Student: The target is the cyanophage baseplate Pam3 plug gp18 domain-containing protein, or possibly one domain of it. Its site spans a patch of strands, the neighbouring loops and both ends of the chain. The binder is an antibody Fv.

Target: MKGIPLKPVPSQTLSVLLNGQNCQISVFQKSTGVYLDLYLNNSPIVSAVLCHDRVRLVRSDYLGFVGDLTFVDTQGHADPEYTGLGSRFVLAYMEPLEL

Starting binder: VH: EVQLVESGGGLVQPGGSLRLSCAASGFTFSDHYMNWVRQAPGKGLEWVGEIRNKAKGYTTHYAESVKGRFTISRDDSKNSLYLQMNSLKTEDTAVYYCARLPRGPYDWFIPDYEKSPWGQGTTVTVSS VL: DIVMTQTPLSLSVTPGQPASISCKSSQSLQAIPNLYYLNWVLQKPGQSPQRLIYEGSHRSSGVPDRFSGSGSGTDFTLKISRVEAEDVGVYYCMQTKDLPTFGQGTKLEIK

Folding the sequences together gives this model.
Amino acid sequence: MKGIPLKPVPSQTLSVLLNGQNCQISVFQKSTGVYLDLYLNNSPIVSAVLCHDRVRLVRSDYLGFVGDLTFVDTQGHADPEYTGLGSRFVLAYMEPLEL
Amino acid sequence: EVQLVESGGGLVQPGGSLRLSCAASGFTFSDHYMNWVRQAPGKGLEWVGEIRNKAKGYTTHYAESVKGRFTISRDDSKNSLYLQMNSLKTEDTAVYYCARLPRGPYDWFIPDYEKSPWGQGTTVTVSS
Amino acid sequence: DIVMTQTPLSLSVTPGQPASISCKSSQSLQAIPNLYYLNWVLQKPGQSPQRLIYEGSHRSSGVPDRFSGSGSGTDFTLKISRVEAEDVGVYYCMQTKDLPTFGQGTKLEIK
């Protein structure tokens, strides 16, 4: 399991290597919550998925992504919001063996 | 309501055998690893072993003190966990708890009120 | 196996006073930043164990906010800000990073 570093800002895009996979992740806040886009090798895996505390974001092996992502509230059970990204609300990558 | 209920405890002589059962309800039993934990009279908690879910091949792991003598099994169609105890020793005398410990990836994704239930325990006495 | 060491093994506290229990692990229990494979379990007299704290610092549903878990890496602390009569029992730390292991337990009594 690995924490993906985020900044407490309303919108951000980052590149990260996850289990040998070249990923691009966008994390952005709307009035309804925090949303996530995931790209693998410049191909979209999931787009504008609403993030909840401890809800798997990809959920399916057939999408070609190894492992999964989730947000974790490290202080409670709340869904992520941008002011707490990277501290209270951690984006976690889970290896296949952890699923 | 999440519940775990153990049964099958009793008095048995050294070298004897006993089978414990645990009935689970209120959660998706088949998704979770399950554990046995014991407590000898006046002593602390001791992990006995685990059985993993179907996705992990129902693999089992045991504390060194019981390895080769105890066998954990499960029946997902009956939401039941079992502990077969053979070649029992006096030091196996304890209250045996069925527990879902916060271990494995599925624990991350369940609501807090469903996490880590323990049963009420069943007593095993190994004495001449 | 990950060894869990609790101190003290026994604690006698005047009602309304704070209590603190230490737990040390032989290996880091970090899962991700600010989350740990560390749990606190309470066994009240005559009862089965019940979880108090999980992931190092998260209180289980129904646990009063006078209980707090803290720590990082290998060093963890359970604090009770104001001990009440209902808090008597044996407190165990337990790790779930690998095959589960327990600390020896800390018996809490009221003076």

Tutor: All structures here are computed, and the outcomes are predictions drawn from those models rather than measurements. H: and L: mark the binder's heavy and light chains, each numbered sequentially, and unprefixed residues are the target's. Each round mutates the incumbent, the best design so far.

Student: The first round is H:Phe109Tyr/L:Leu35Tyr. The phenylalanine, in CDR-H3, lies against Arg54, Arg56, Thr70 and Met94, and the leucine, in CDR-L1, against Val72 and Thr74. Does the variant retain, exceed or fall short of the starting binding?

Tutor: It is predicted to fall far short. No reliable pose emerges, so its contacts are unknown. An added hydroxyl or a bulkier ring may crowd the interface, but neither mutation can be singled out.

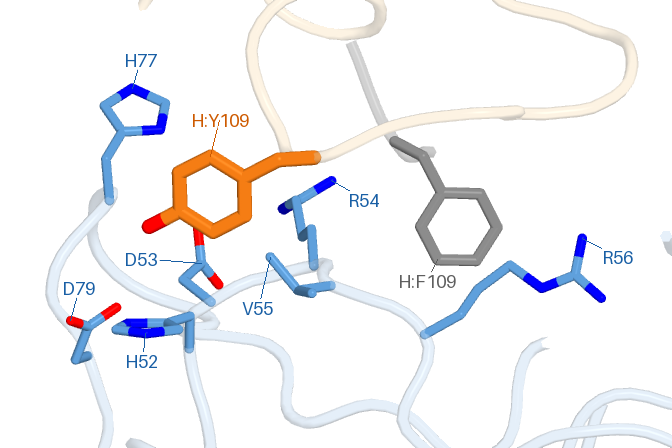
H:Phe109Tyr is overlaid on the earlier pose near Arg54, Val55 and Arg56, with the old side chain gray, the new one orange and target residues blue. Each close-up shows one of several predicted models, with close polar atoms joined by dashes; the text goes by what most predictions agree on, which may be fewer bonds.

Student: H:Tyr106, in CDR-H3, only grazes Leu99. Does H:Tyr106Gln weaken binding?

Tutor: No, it strengthens predicted binding and becomes the incumbent. The glutamine hydrogen-bonds to the Leu97 backbone and rests against Glu98, so a flexible amide seems to suit the target's tail. Elsewhere, H:Trp108 gains Arg54 and Thr70, H:Tyr113 hydrogen-bonds to Arg54, and L:Leu35 loses Val72.

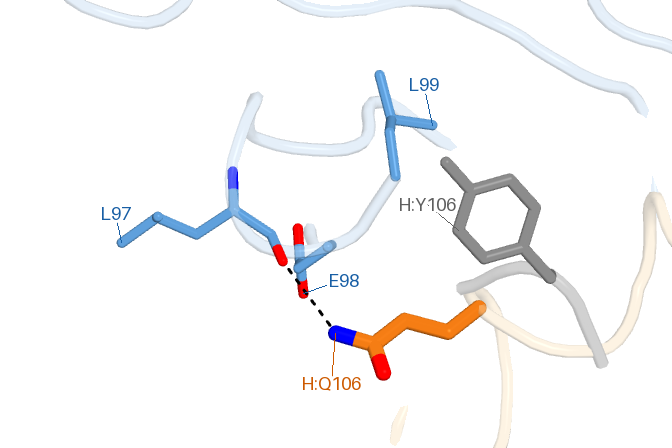
H:Tyr106Gln is shown with Leu97, Glu98 and Leu99.

Student: In CDR-L1, L:Ile32 sits on Met1, Val72, Val90 and Ala92, while L:Pro33 brushes Gly3, Thr74 and Val90. Is L:Ile32Leu/L:Pro33Val bad news?

Tutor: Neither good nor bad, by the prediction, so the incumbent stays. Leucine keeps the same partners, valine makes only glancing contacts, and L:Leu35 regains Val72. The hydrophobic patch apparently accepts a similar aliphatic side chain.

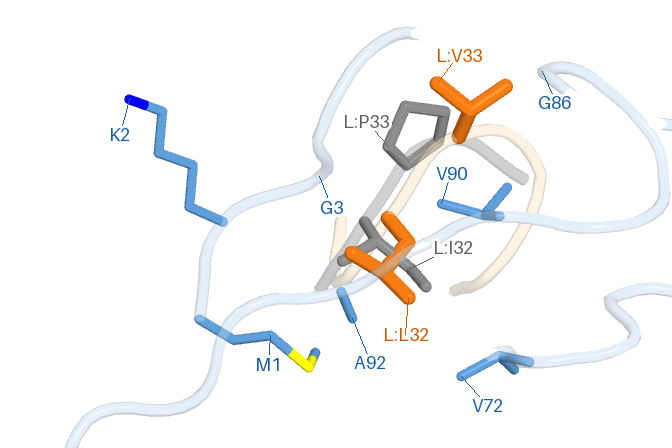
L:Ile32Leu/L:Pro33Val is shown with Met1, Val72, Val90 and Ala92.

Student: H:Ile110Leu/H:Glu114Pro changes two CDR-H3 residues that have no stable contact with the target. How does it compare with the incumbent?

Tutor: It exceeds it in predicted binding, and both mutations carry forward. Neither new residue settles against the target, though H:Pro105 gains Met94, L:Leu35 regains Val72, and H:Gln106 stops packing against Glu98. The benefit may be indirect, perhaps through the loop's shape.

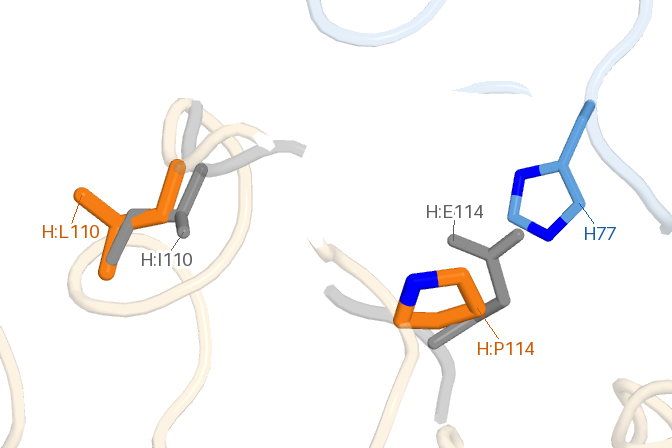
H:Ile110Leu/H:Glu114Pro is shown with His77.

Student: H:Trp108 now covers Met1, Arg54, Thr70, Val72 and Met94, and the framework residue L:Tyr54 packs against and hydrogen-bonds to His77. Does H:Trp108Tyr/L:Tyr54Thr weaken binding?

Tutor: Yes, predicted binding drops sharply. The new tyrosine keeps only Met1, and the threonine loses His77. Both replacements are probably too small to span their sites, though their shares of the loss are unknown.

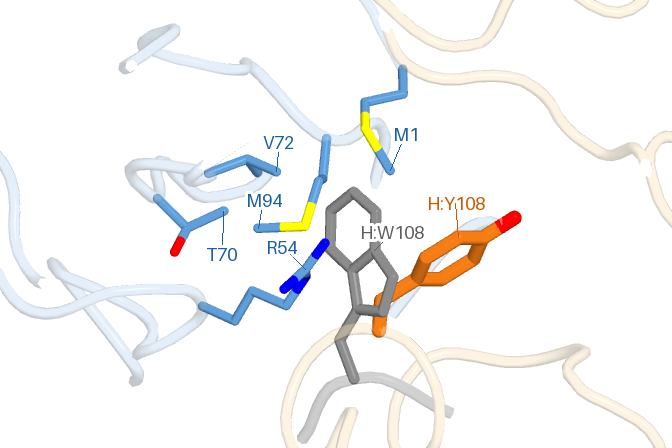
H:Trp108Tyr is shown with Met1, Arg54, Thr70, Val72 and Met94.

Student: L:Pro33 rests on Val90, and L:Tyr54 holds His77. Is L:Pro33Met/L:Tyr54Leu bad news?

Tutor: Yes, very bad news for modelled binding. Methionine reaches Thr74 as well as Val90, but leucine, with no ring or hydroxyl, lets go of His77. That may be the cost, along with lost CDR-H3 contacts such as the bond from H:Tyr113 to Arg54.

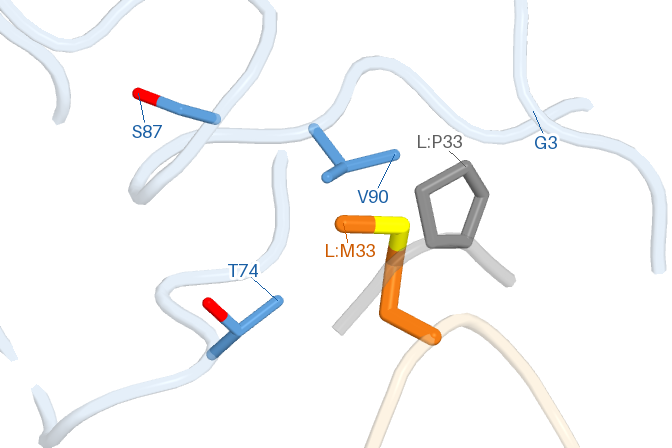
L:Pro33Met is shown with Gly3, Thr74, Ser87 and Val90.

Student: L:Pro33Tyr/L:Tyr37Ala replaces the proline on Val90 and a CDR-L1 tyrosine that skims Met1. Does it match the incumbent?

Tutor: It falls far short in the prediction. L:Tyr33 meets Gly3 and Val90, L:Ala37 has no lasting contact, and L:Ile32 loses Val72. One possibility is that L:Tyr37 supports the surrounding loops; another is that the new ring displaces them.

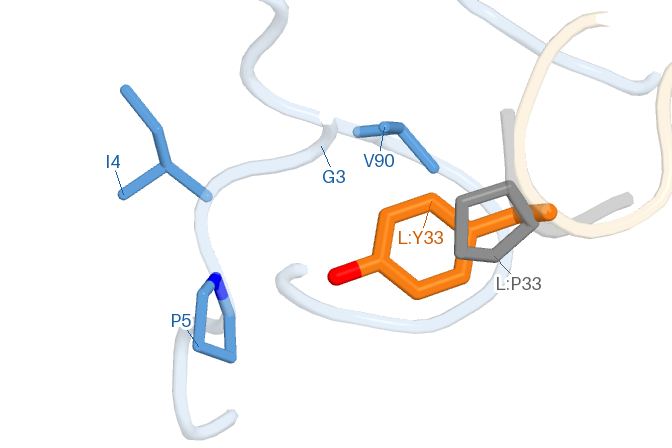
L:Pro33Tyr is shown with Gly3, Ile4, Pro5 and Val90.

Student: Next to that proline, L:Asn34 lies against Thr74 and hydrogen-bonds to the Ser87 backbone. Does L:Pro33Val/L:Asn34Gly weaken binding?

Tutor: Yes, the computed loss is large. Both new residues make only faint contact, the Ser87 bond disappears, and L:Ile32 loses Val72 and Ala92. Since the valine is tolerated alongside L:Ile32Leu, suspicion falls on glycine, which removes the amide and may loosen the loop.

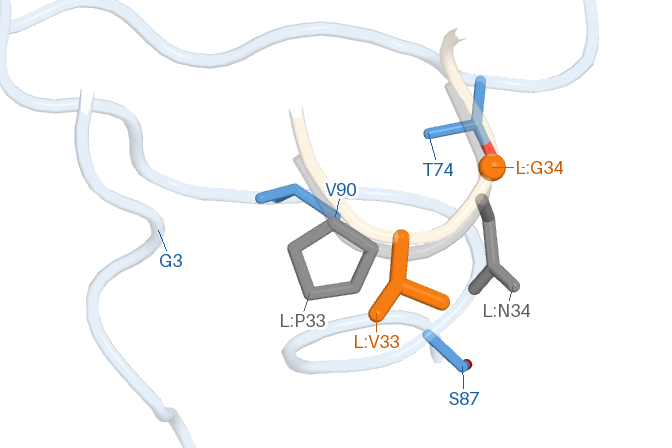
L:Pro33Val/L:Asn34Gly is shown with Gly3, Thr74, Ser87 and Val90.

Student: H:Lys56, in CDR-H2, hydrogen-bonds to the backbone of Leu97 and Leu99, and H:Gln106 now to that of Glu98 and Leu99. Is H:Lys56Phe/H:Gln106Lys bad news?

Tutor: Yes, binding is expected to be far weaker, and the model settles on no dependable pose. Phenylalanine's side chain cannot donate hydrogen bonds, so a lost grip on the tail is plausible, though the new lysine may contribute.

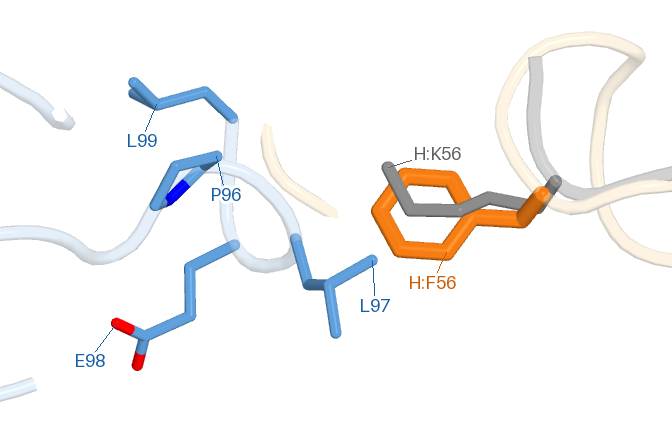
H:Lys56Phe is overlaid on the earlier pose beside Pro96, Leu97, Glu98 and Leu99.

Student: L:His58, in CDR-L2, bonds to the backbone of Asp73 and Gly76 and lies along Thr74, Gln75 and Gly76. With the proline on Val90 also changed, does L:Pro33Trp/L:His58Ser retain the incumbent's binding?

Tutor: It is predicted to fall far short. Tryptophan meets Ser87 and Val90, serine makes no stable contact, and H:Lys56 and H:Pro105 lose partners across the interface. Serine may be too short, or the bulky tryptophan may shift the binder.

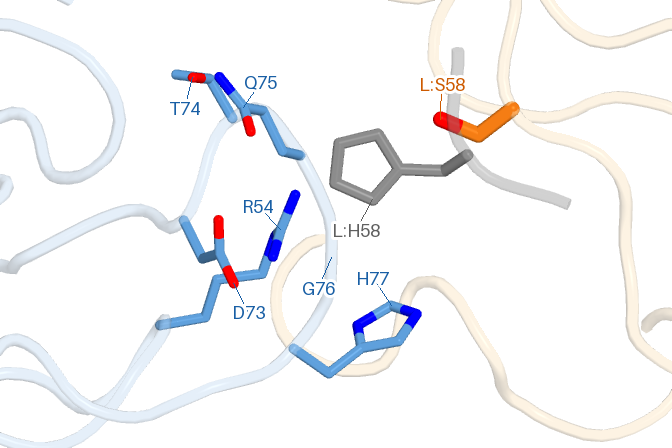
L:His58Ser is shown with Arg54 and the stretch from Asp73 to His77.

Student: L:Ala31, in CDR-L1, just reaches Met1. Does L:Ala31Leu weaken binding?

Tutor: Yes, in the prediction it does. Leucine sits more fully against Met1, but L:Ile32 loses Ala92 and H:Pro105 loses Met94. The added bulk seems to come at the expense of other packing.

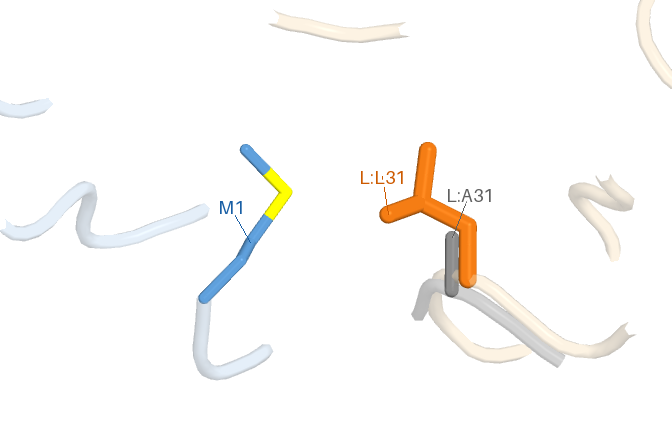
L:Ala31Leu is shown with Met1.

Student: L:Tyr37His/L:Tyr54Gln replaces the tyrosine skimming Met1 and the one holding His77. Is that bad news?

Tutor: Yes, modelled binding is weaker. Neither replacement keeps a stable contact, and H:Trp108 loses Thr70. Glutamine can form hydrogen bonds, so its failure to engage His77 suggests that tyrosine's reach and shape matter too.

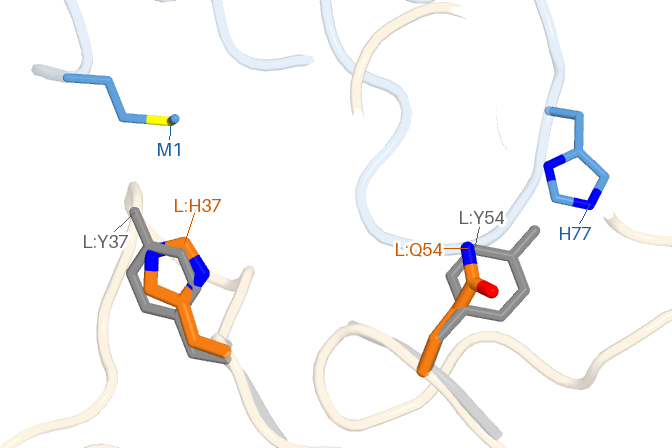
L:Tyr37His/L:Tyr54Gln is shown with Met1 and His77.

Student: H:Gln106 bonds to the tail's backbone, and H:Phe109 lies across Arg54, Val55, Arg56, Thr70 and Met94. Where does H:Gln106Met/H:Phe109Glu stand against the incumbent?

Tutor: Its computed binding falls far short. Methionine merely brushes Glu98 and Leu99. Glutamate keeps Arg56 and forms a salt bridge with Arg59, which apparently cannot repay the lost aromatic packing and backbone bonds.

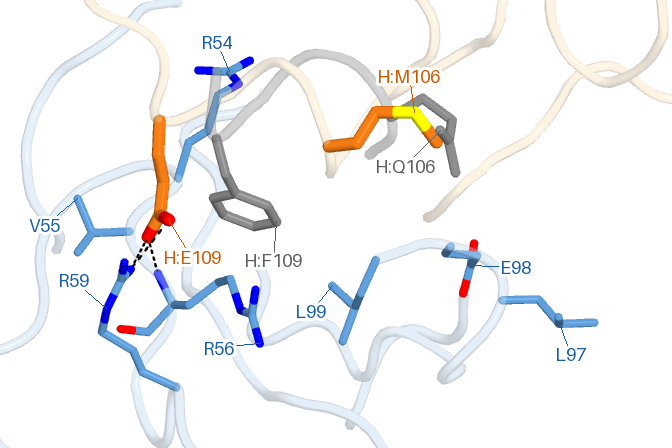
H:Gln106Met/H:Phe109Glu is shown with Arg54, Arg56, Arg59, Glu98 and Leu99.

Student: L:Ile32 nestles among Met1, Gly3, Val72, Val90 and Ala92. Does L:Ile32Thr weaken binding?

Tutor: Yes, it is predicted to. Threonine keeps only Met1 and Val90. Given that leucine is tolerated here, the likely reason is that threonine is too small and polar for this hydrophobic patch.

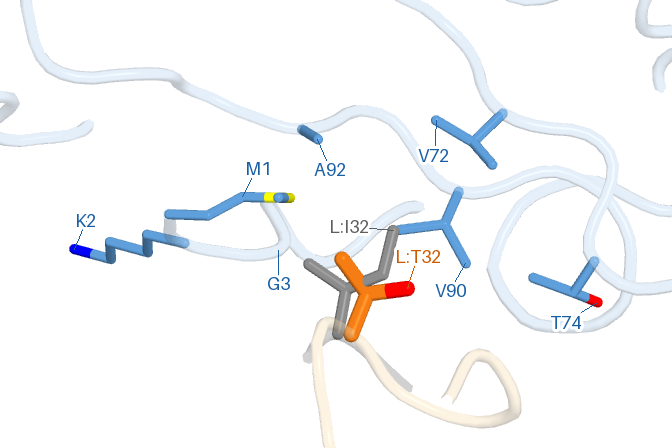
L:Ile32Thr is shown with Met1, Gly3, Val72, Val90 and Ala92.

Student: H:Gly104, in CDR-H3, has no lasting target contact, while L:His58 bonds to the backbone of Asp73 and Gly76. Is H:Gly104Arg/L:His58Asn bad news?

Tutor: No, it is good news for predicted binding, and this becomes the incumbent. Arginine grazes Met1, and asparagine only brushes Arg54 and Thr74 through Gly76. L:Ile32 gains Lys2 and L:Tyr37 settles onto Met1, while L:Tyr54 stops packing against His77. These contacts do not clearly explain the gain, and neither mutation can take sole credit.

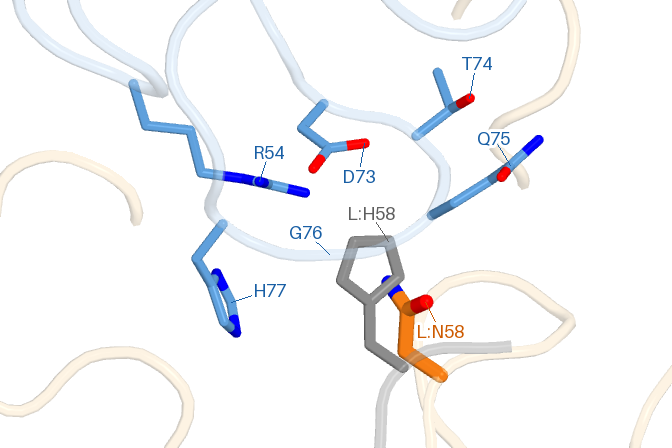
L:His58Asn is shown with Arg54 and the stretch from Asp73 to His77.

Student: L:Asn58Lys replaces that asparagine, with its light touch on Arg54 and the Thr74 loop. Does it retain, exceed or fall short of the incumbent's binding?

Tutor: It falls short in the prediction. Lysine restores the backbone bonds to Asp73 and Gly76 and packs along the loop, but H:Trp108 loses Thr70 and Met94, and H:Tyr113 loses His77. A long, positive side chain near Arg54 may unsettle the CDR-H3 packing.

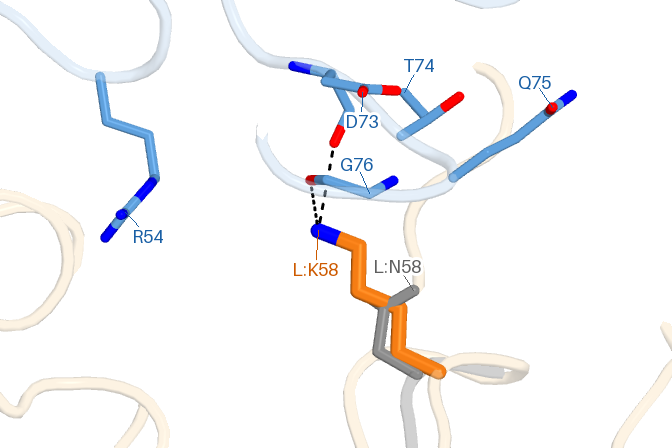
L:Asn58Lys is shown with Arg54, Asp73, Thr74, Gln75 and Gly76.

Student: Which design is best overall?

Tutor: The one carrying H:Gly104Arg/H:Tyr106Gln/H:Ile110Leu/H:Glu114Pro/L:His58Asn. It is predicted to bind far better than the start, and its interface is modelled with confidence.

Final binder: VH: EVQLVESGGGLVQPGGSLRLSCAASGFTFSDHYMNWVRQAPGKGLEWVGEIRNKAKGYTTHYAESVKGRFTISRDDSKNSLYLQMNSLKTEDTAVYYCARLPRRPQDWFLPDYPKSPWGQGTTVTVSS VL: DIVMTQTPLSLSVTPGQPASISCKSSQSLQAIPNLYYLNWVLQKPGQSPQRLIYEGSNRSSGVPDRFSGSGSGTDFTLKISRVEAEDVGVYYCMQTKDLPTFGQGTKLEIK

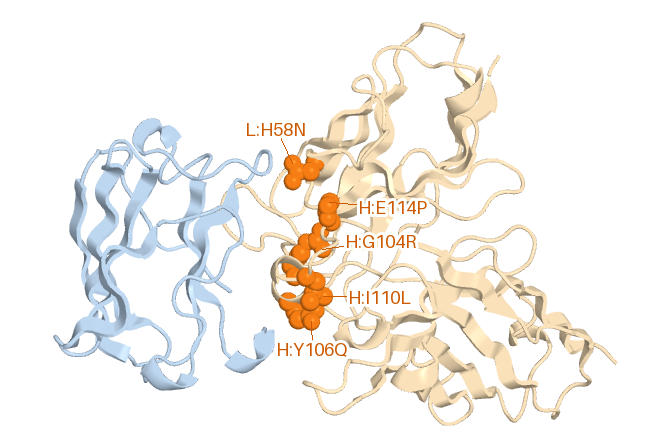
The whole final complex shows the target in pale blue, the binder in pale orange and the side chains that differ from the start as orange spheres.

Student: What does this target want from a binder?

Tutor: The predictions favor large aromatics at H:Trp108 and H:Phe109, covering Arg54, Thr70 and Met94, and an isoleucine or leucine at L:32 for the patch around Val72, Val90 and Ala92. Polar contacts surround that core: H:Lys56 with the tail's backbone, L:Asn34 with the Ser87 backbone, L:Tyr54 with His77, and both H:Tyr113 and L:Glu55 with Arg54. Glutamine is preferred to tyrosine at H:106, and the other retained mutations are supported only as pairs.

The predictions argue against leucine's bulk at L:31, a small polar residue at L:32 and lysine at L:58. With less certainty about individual positions, they also disfavor replacing the central aromatics, H:Lys56, L:Asn34, L:Tyr37 or L:Tyr54. They favor keeping the core's packing intact over adding a local contact that disturbs it.